# Designing a minibinder for a DUF4878 domain-containing protein

The target is a DUF4878 domain-containing protein from Bdellovibrionota.

Target sequence: MKLFVFLFLAVLASCVKENAGPESALKDFVESRVGKVIDRAYVLERVSGKMLKSFEAMPAEIFQQFADMKDIKSESFKVLSKSCEDKKCFLTYSVSYLTKKDNKALFSSEVKKVAEMVEVDSKWLIADVNNIKTYHESLEPINLLE

Starting binder sequence: MREERIERFRLYKKHLFFQAEDPVSLLEEVAELLAEAAADPVWGDVYPSLRRQYFAYARALARLNPSWYGSPRYARLARALDRAEREYRRRRRR

Folding the sequences together gives this model.
Amino acid sequence: MKLFVFLFLAVLASCVKENAGPESALKDFVESRVGKVIDRAYVLERVSGKMLKSFEAMPAEIFQQFADMKDIKSESFKVLSKSCEDKKCFLTYSVSYLTKKDNKALFSSEVKKVAEMVEVDSKWLIADVNNIKTYHESLEPINLLE
Amino acid sequence: MREERIERFRLYKKHLFFQAEDPVSLLEEVAELLAEAAADPVWGDVYPSLRRQYFAYARALARLNPSWYGSPRYARLARALDRAEREYRRRRRR
């Protein structure tokens, strides 16, 4: 009996997986580039459908520009609404982006988007993203002639 | 200072690319950047091959995703890239 109870508890512990819901999967993807340089494998493991085909076809030079964000900080991520049916969810979300230099804010954006999330093999992936609205502000003008 | 201006422009480019989390949004931000670079006497020379690369990628995406080719989003992207091309040519002609 005690050995059975021990094995049962061990099985429960090993069956507890971090089941990232669609919001968590999207948040992790959005925030994964903040202050980092990510690689193509990281992206391809988190996308499907149209996004997968698009990133697979992305030339290396373009991917490097997408991936190298070591100088950037994100300000916030927020899911505004969620509409799910079975293994597909549409998430409306907003992200605020902030770029600093020498601890001084230079650029700020807020973007509202819709993500199509799909569950494949118990993992939520991003199949498509569409922009709804972009608000952008330069906190100090670029002076090209000074 | 020229060096400070160049660094600020590099950060602006990264900011635009950072807010692009998908390839189509990236192309939209590039179109905006190319139009601004074409207007800038310092940066107007640095983007012709980059612009060509992004146009080629945009066409490849349309082939991979035929539903995009007829979509309003692709049409907006195509118009933005066309505007950037016209602005670049206008500023480079005497």

Nothing here has been tested at the bench: every structure and every effect on binding is a model's prediction.

## The first two helices and the loop between them

The first mutant changes the binder's glutamine 19 to glutamate. Gln19, in helix 1, lies against the target's Tyr97 and Val111 and hydrogen-bonds to Ser109. Should this substitution be made, recognition of the target is predicted to deteriorate. Glu19 keeps the packing but loses the Ser109 bond, and its charge may sit poorly on these strands. The starting design remains the parent sequence, the one each mutant is built from and compared with.

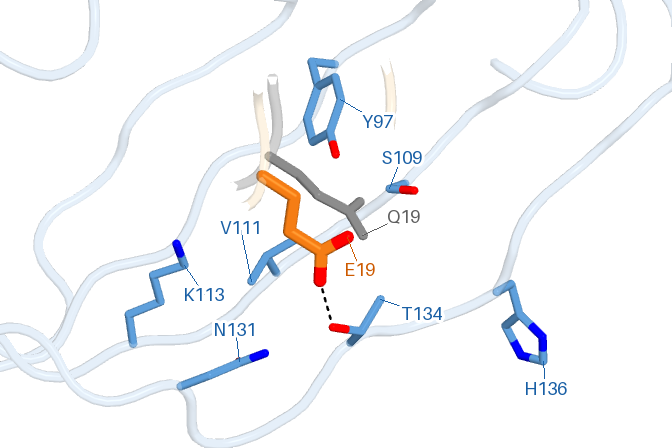
Glutamine 19 to glutamate near the target's Tyr97, Ser109 and Val111, with the old side chain gray, the new one orange and target residues blue. Throughout, dashed lines are the polar contacts of just the one model drawn; the text follows the consensus of the predictions, so the two can differ.

Next come glutamate 21 to arginine and glutamine 53 to alanine. The binder's loop residue Glu21 hydrogen-bonds to the target's Tyr93 and Tyr97 and forms a salt bridge with Lys113, while Gln53 only grazes Glu61 and Ile62. Evaluated together, the substitutions hurt predicted binding badly, and no reliable bound arrangement emerges. A positive charge facing Lys113 is the likelier culprit, though neither change is tried alone.

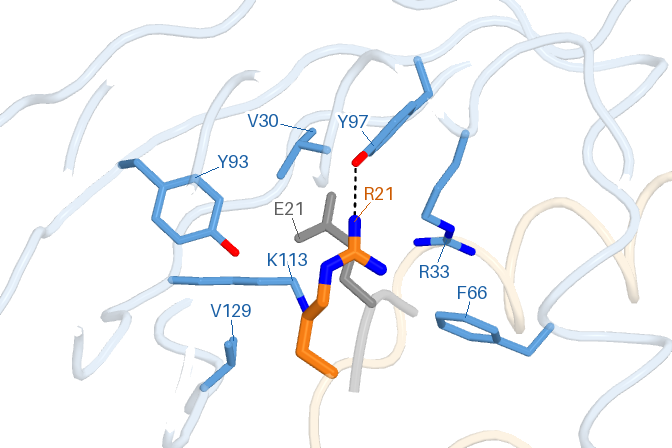
Glutamate 21 to arginine, with the target's Tyr93, Tyr97 and Lys113.

Now the change is alanine 39 to arginine, at a helix 2 position with no lasting target contact. The expected effect on the binder's hold is a much tighter grip. Arg39 makes no lasting contact either. Elsewhere, the binder's Lys13 gains a hydrogen bond to the target's Gln65 and Lys14 reaches Met69, while other contacts lapse. The effect may be indirect, and the contacts do not explain its size. This mutant becomes the parent sequence.

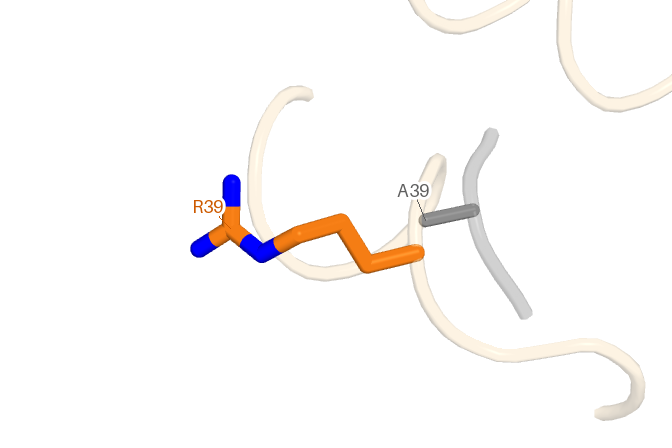
Alanine 39 to arginine, with no target residue near enough to show.

Leucine 26 to phenylalanine is paired with leucine 64 to methionine. The binder's Leu26 brushes the target's Met58, Ile62 and Phe66, and Leu64 brushes Lys53 and Ala57. With both substitutions, the modelled binder binds far less readily. Phe26 presses against Ile62, Gln65 and Phe66, and Met64 against Lys53 and Ala57, but the binder's Lys13 and Tyr54 lose contacts with Gln65. The new side chains may be wedging neighboring surfaces apart.

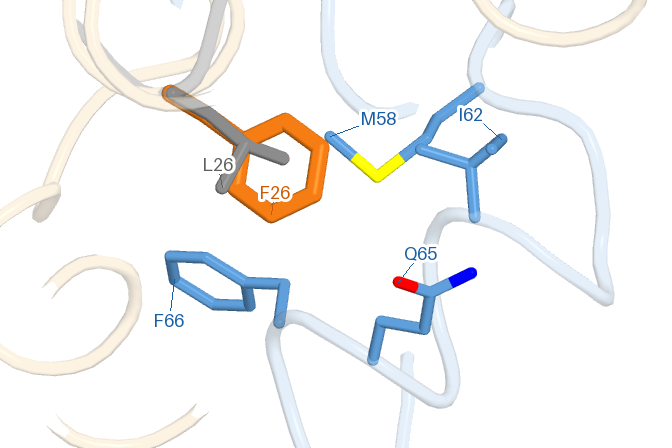
Leucine 26 to phenylalanine, beside the target's Met58, Ile62, Gln65 and Phe66.

Another mutant combines phenylalanine 17 to leucine with glutamine 19 to threonine. Phe17 rests on the target's Gln65 and bonds through its backbone to Arg33, while Gln19 engages Tyr97, Ser109 and Val111. Carrying both, the binder is predicted to bind about as well as the parent sequence. Leu17 preserves the old contacts. Thr19 gives up Ser109 and Val111 but meets His136, and the binder's Glu21 gains a hydrogen bond to Tyr97. Gains may offset losses, and the parent sequence stays.

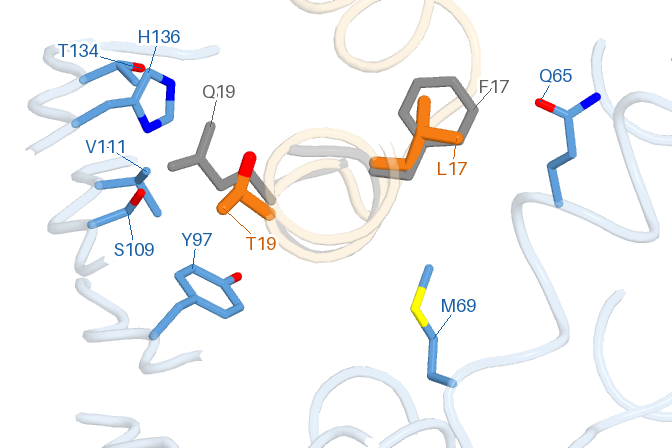
Glutamine 19 to threonine and phenylalanine 17 to leucine, with the target's Gln65, Tyr97, Ser109 and His136.

## The target's strands and flanking helices

Modelled next are arginine 8 to asparagine and leucine 61 to alanine. The binder's Arg8 lies on the target's Phe107 and hydrogen-bonds to Ser138, while Leu61, in helix 3, touches Ser54. The pair appears to impair binding severely, leaving no trustworthy model of the complex. Both side chains get shorter and may no longer reach their partners, but their effects cannot be separated.

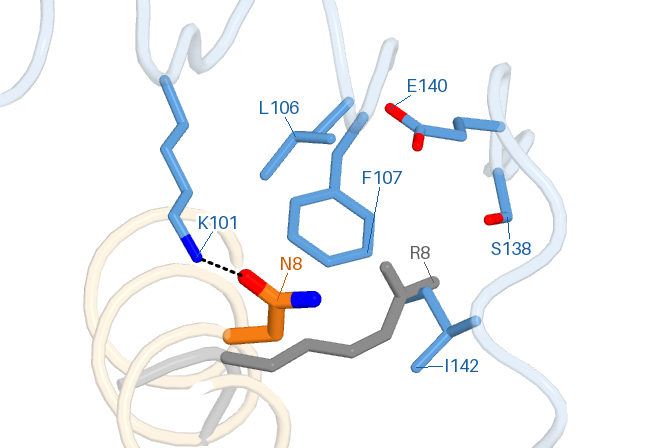
Arginine 8 to asparagine, near the target's Phe107, Ser138 and Glu140.

Histidine 15 to glutamate alters a helix 1 residue that nestles among the target's Tyr97, Thr99, Phe107, Ser108 and Ser109, hydrogen-bonding to Thr99 and Ser109. Should it be made, recognition is expected to deteriorate sharply. Glu15 keeps those side-chain hydrogen bonds but packs only against Tyr97. Polar groups alone seem insufficient here: the flat ring probably fills the site in a way a carboxylate cannot.

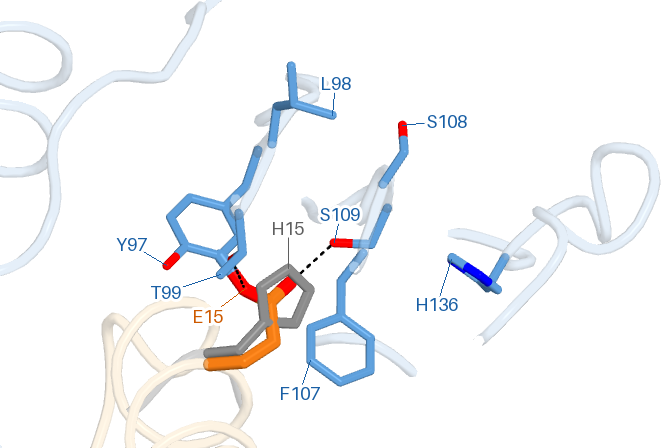
Histidine 15 to glutamate, among the target's Tyr97, Thr99, Phe107 and Ser109.

Histidine 15 to isoleucine revisits that site, together with serine 25 to glutamine, where the binder's Ser25 only skims the target's Lys113 and Asn131. This combination greatly hurts computed binding, and the binder cannot be placed with confidence. Isoleucine offers neither a ring nor side-chain hydrogen bonds. That fits a need for histidine's shape and polarity together, although Gln25 may share the blame.

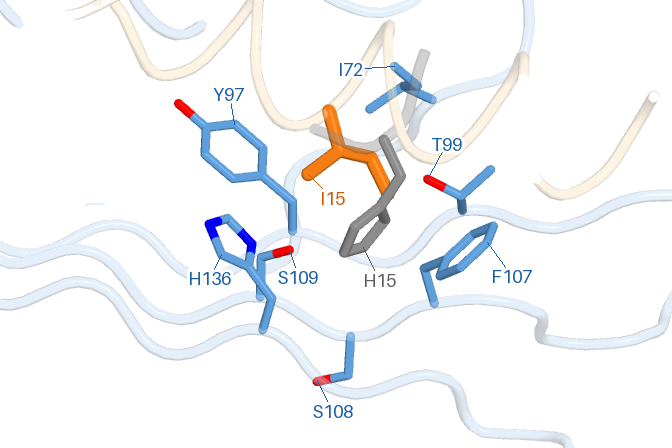
Histidine 15 to isoleucine, with the target's Tyr97, Thr99, Phe107 and Ser109.

The next change is tyrosine 12 to aspartate. The binder's Tyr12 leans on the target's Phe107 and His136. The predicted hold becomes far looser, with no dependable bound structure. A short, charged side chain is probably a poor replacement for a broad ring covering this aromatic patch.

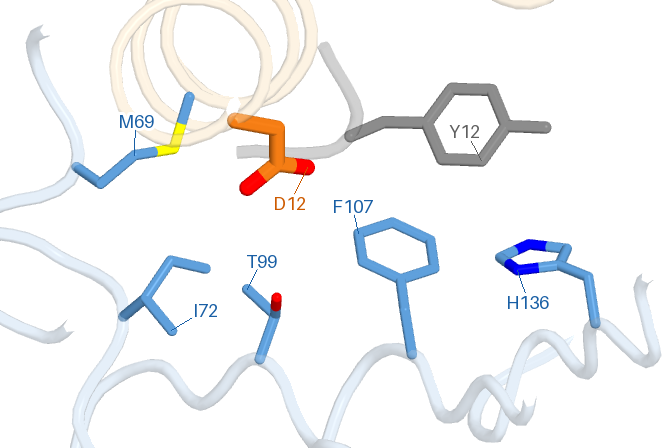
Tyrosine 12 to aspartate, overlaid on the parent's pose near the target's Phe107 and His136.

Proline 23 to leucine comes with asparagine 65 to valine. Pro23, at the start of the binder's helix 2, sits against the target's Ser54, Phe55 and Met58, and the loop residue Asn65 touches Lys50. The binder is now predicted to bind far less readily, and its position on the target is uncertain. Proline's compact, rigid ring may both fit this spot and set up the helix, though Val65 could also be responsible.

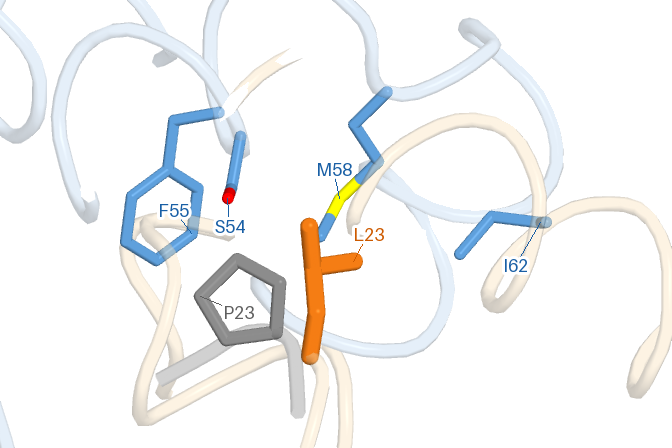
Proline 23 to leucine, overlaid on the parent's pose beside the target's Ser54, Phe55 and Met58.

## Along the binder's first helix

Leucine 11 to glutamate is tried alongside phenylalanine 17 to leucine. Leu11 contacts the target's Thr99 and Lys101, while Phe17 contacts Gln65 and Arg33. Carrying these substitutions, the binder is expected to bind better than the parent sequence. Glu11 forms a salt bridge with Lys101 and lies along Leu106, Leu17 keeps the contacts phenylalanine had, and the binder's Glu21 gains a hydrogen bond to Tyr97. The new charge pair is a plausible explanation, but neither substitution is tested alone. Both pass into the new parent sequence, joining Arg39.

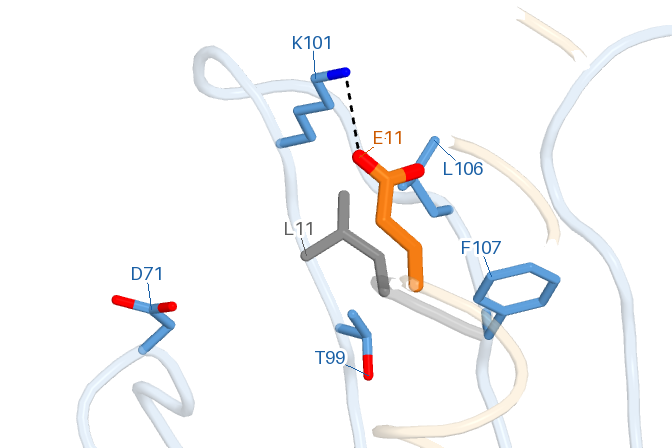
Leucine 11 to glutamate, with the target's Thr99, Lys101 and Leu106.

The model next takes on arginine 5 to glutamate and glutamate 28 to methionine. The binder's Arg5 touches Glu146 at the target's C-terminus, and Glu28, in helix 2, lightly meets Asn131. Together they appear to impair binding greatly. Neither new residue keeps a stable target contact, and the binder's Tyr54 and Asn65 lose their packing with Gln65 and Lys50. Glu5 may be repelled by the acidic tail, though Met28 could contribute too.

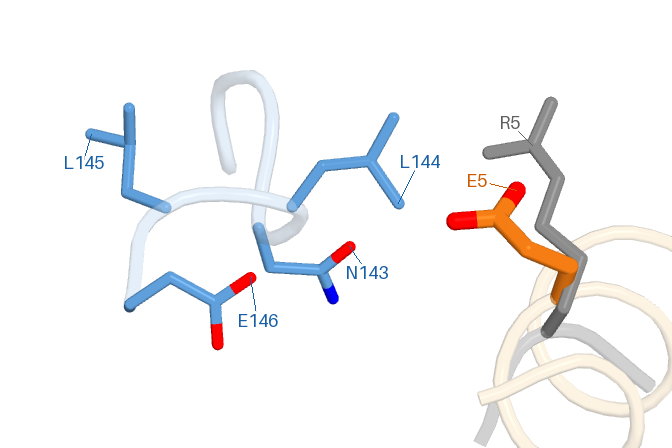
Arginine 5 to glutamate, near the target's Leu144, Leu145 and Glu146.

Glutamine 19 to isoleucine returns to the residue that lies on the target's Tyr97 and Val111 and hydrogen-bonds to Ser109. Should it be made, predicted recognition will deteriorate. Ile19 touches the same residues, but its side chain cannot hydrogen-bond. Glutamate and isoleucine both cost something, while threonine was tolerated alongside Leu17 even without the Ser109 bond. The position may therefore prefer a neutral polar side chain more than any particular bond.

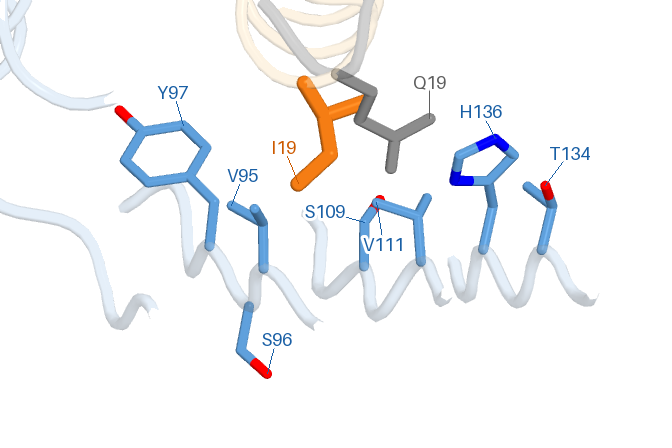
Glutamine 19 to isoleucine, with the target's Tyr97, Ser109 and Val111.

## Helix 3 and the central loop

Leucine 61 to isoleucine rearranges a binder side chain that rests on the target's Ser54. On evaluation, it hurts predicted binding heavily. Ile61 still touches Ser54, but the binder's Tyr54 loses its packing against Gln65, and its Glu4 ends up near the like-charged Glu146. Branching close to the backbone may shift helix 3. With the earlier alanine mutant, this suggests that leucine's particular shape matters.

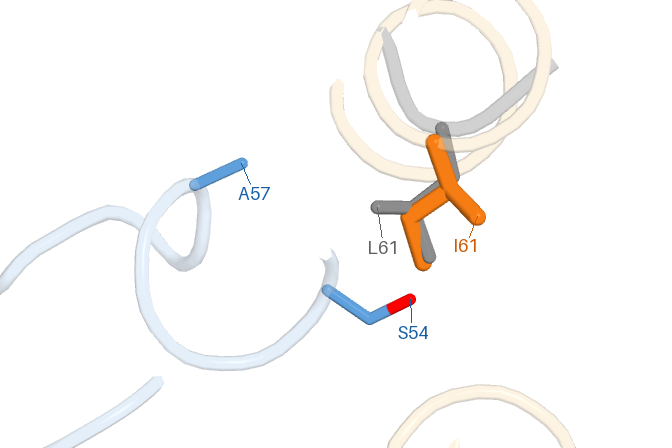
Leucine 61 to isoleucine, beside the target's Ser54 and Ala57.

Here the changes are aspartate 22 to serine and alanine 60 to isoleucine. The binder's loop residue Asp22 lies against the target's Met51 and Val129, while Ala60 has no consistent partner. The computed hold is much looser. Ser22 keeps those contacts and adds a hydrogen bond to the Val129 backbone, and Ile60 just reaches Ala57. However, the binder's Lys14 loses Met69 and Ile72, so either substitution may be nudging helix 1 out of place.

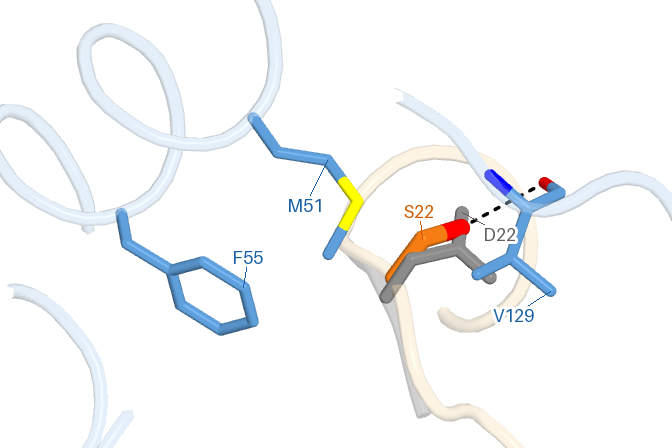
Aspartate 22 to serine, with the target's Met51, Phe55 and Val129.

Alanine 56 to threonine affects a helix 3 position with no regular target contact. With it, the binder is predicted to bind far less readily. Thr56 makes no lasting contact either, yet the binder's Lys14 leaves the target's Met69 and Ile72, and Leu17 loses its backbone bond to Arg33. Threonine suits helices less well than alanine and may disturb the fold, but nothing at the interface directly explains the effect.

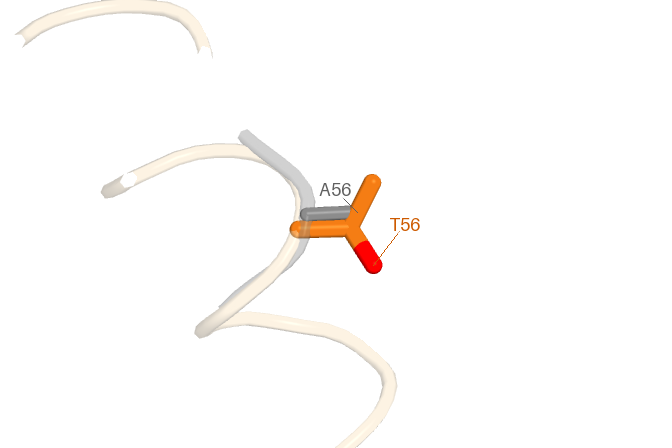
Alanine 56 to threonine, with no target residue close enough to draw.

## What this target wants

The best design carries alanine 39 to arginine, leucine 11 to glutamate and phenylalanine 17 to leucine. It is predicted to bind far better than the starting design, with a confidently modelled interface.

Final binder sequence: MREERIERFREYKKHLLFQAEDPVSLLEEVAELLAEAARDPVWGDVYPSLRRQYFAYARALARLNPSWYGSPRYARLARALDRAEREYRRRRRR

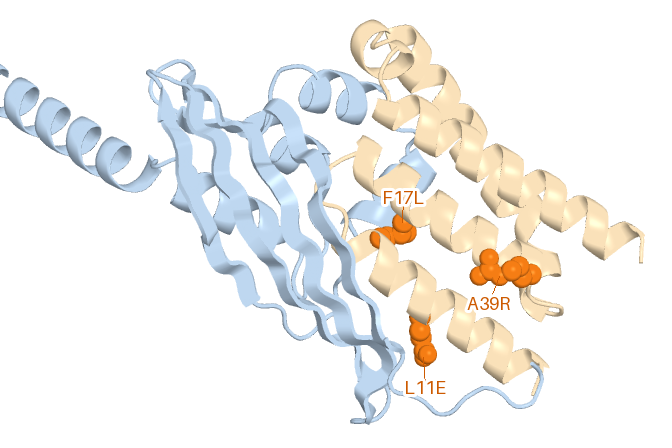
The whole final complex, with the target pale blue, the binder pale orange and side chains that differ from the start as orange spheres.

The predictions favor a first helix that presents rings to the target's strands: Tyr12 against Phe107, and His15 combining close packing with hydrogen bonds to Thr99 and Ser109. They favor a neutral polar residue at binder position 19. The binder's Phe18, never varied, sits among the target's Val34, Met69, Ile72 and Tyr97.

Around this center, the preferred models match charges, with the binder's Glu11 and Glu21 facing the target's Lys101 and Lys113, and Arg5 and Arg8 facing Glu146 and Glu140. Against the target's helices they retain Pro23, Leu26 and Leu61. Much of this evidence comes from paired substitutions, so the individual preferences are tentative.

The predictions argue against acids at binder positions 12, 15 and 19, reversing matched charges, and adding bulk or branching near the target's Ser54 to Phe66 stretch. They also favor arginine at binder position 39 and alanine at 56, even though neither steadily touches the target.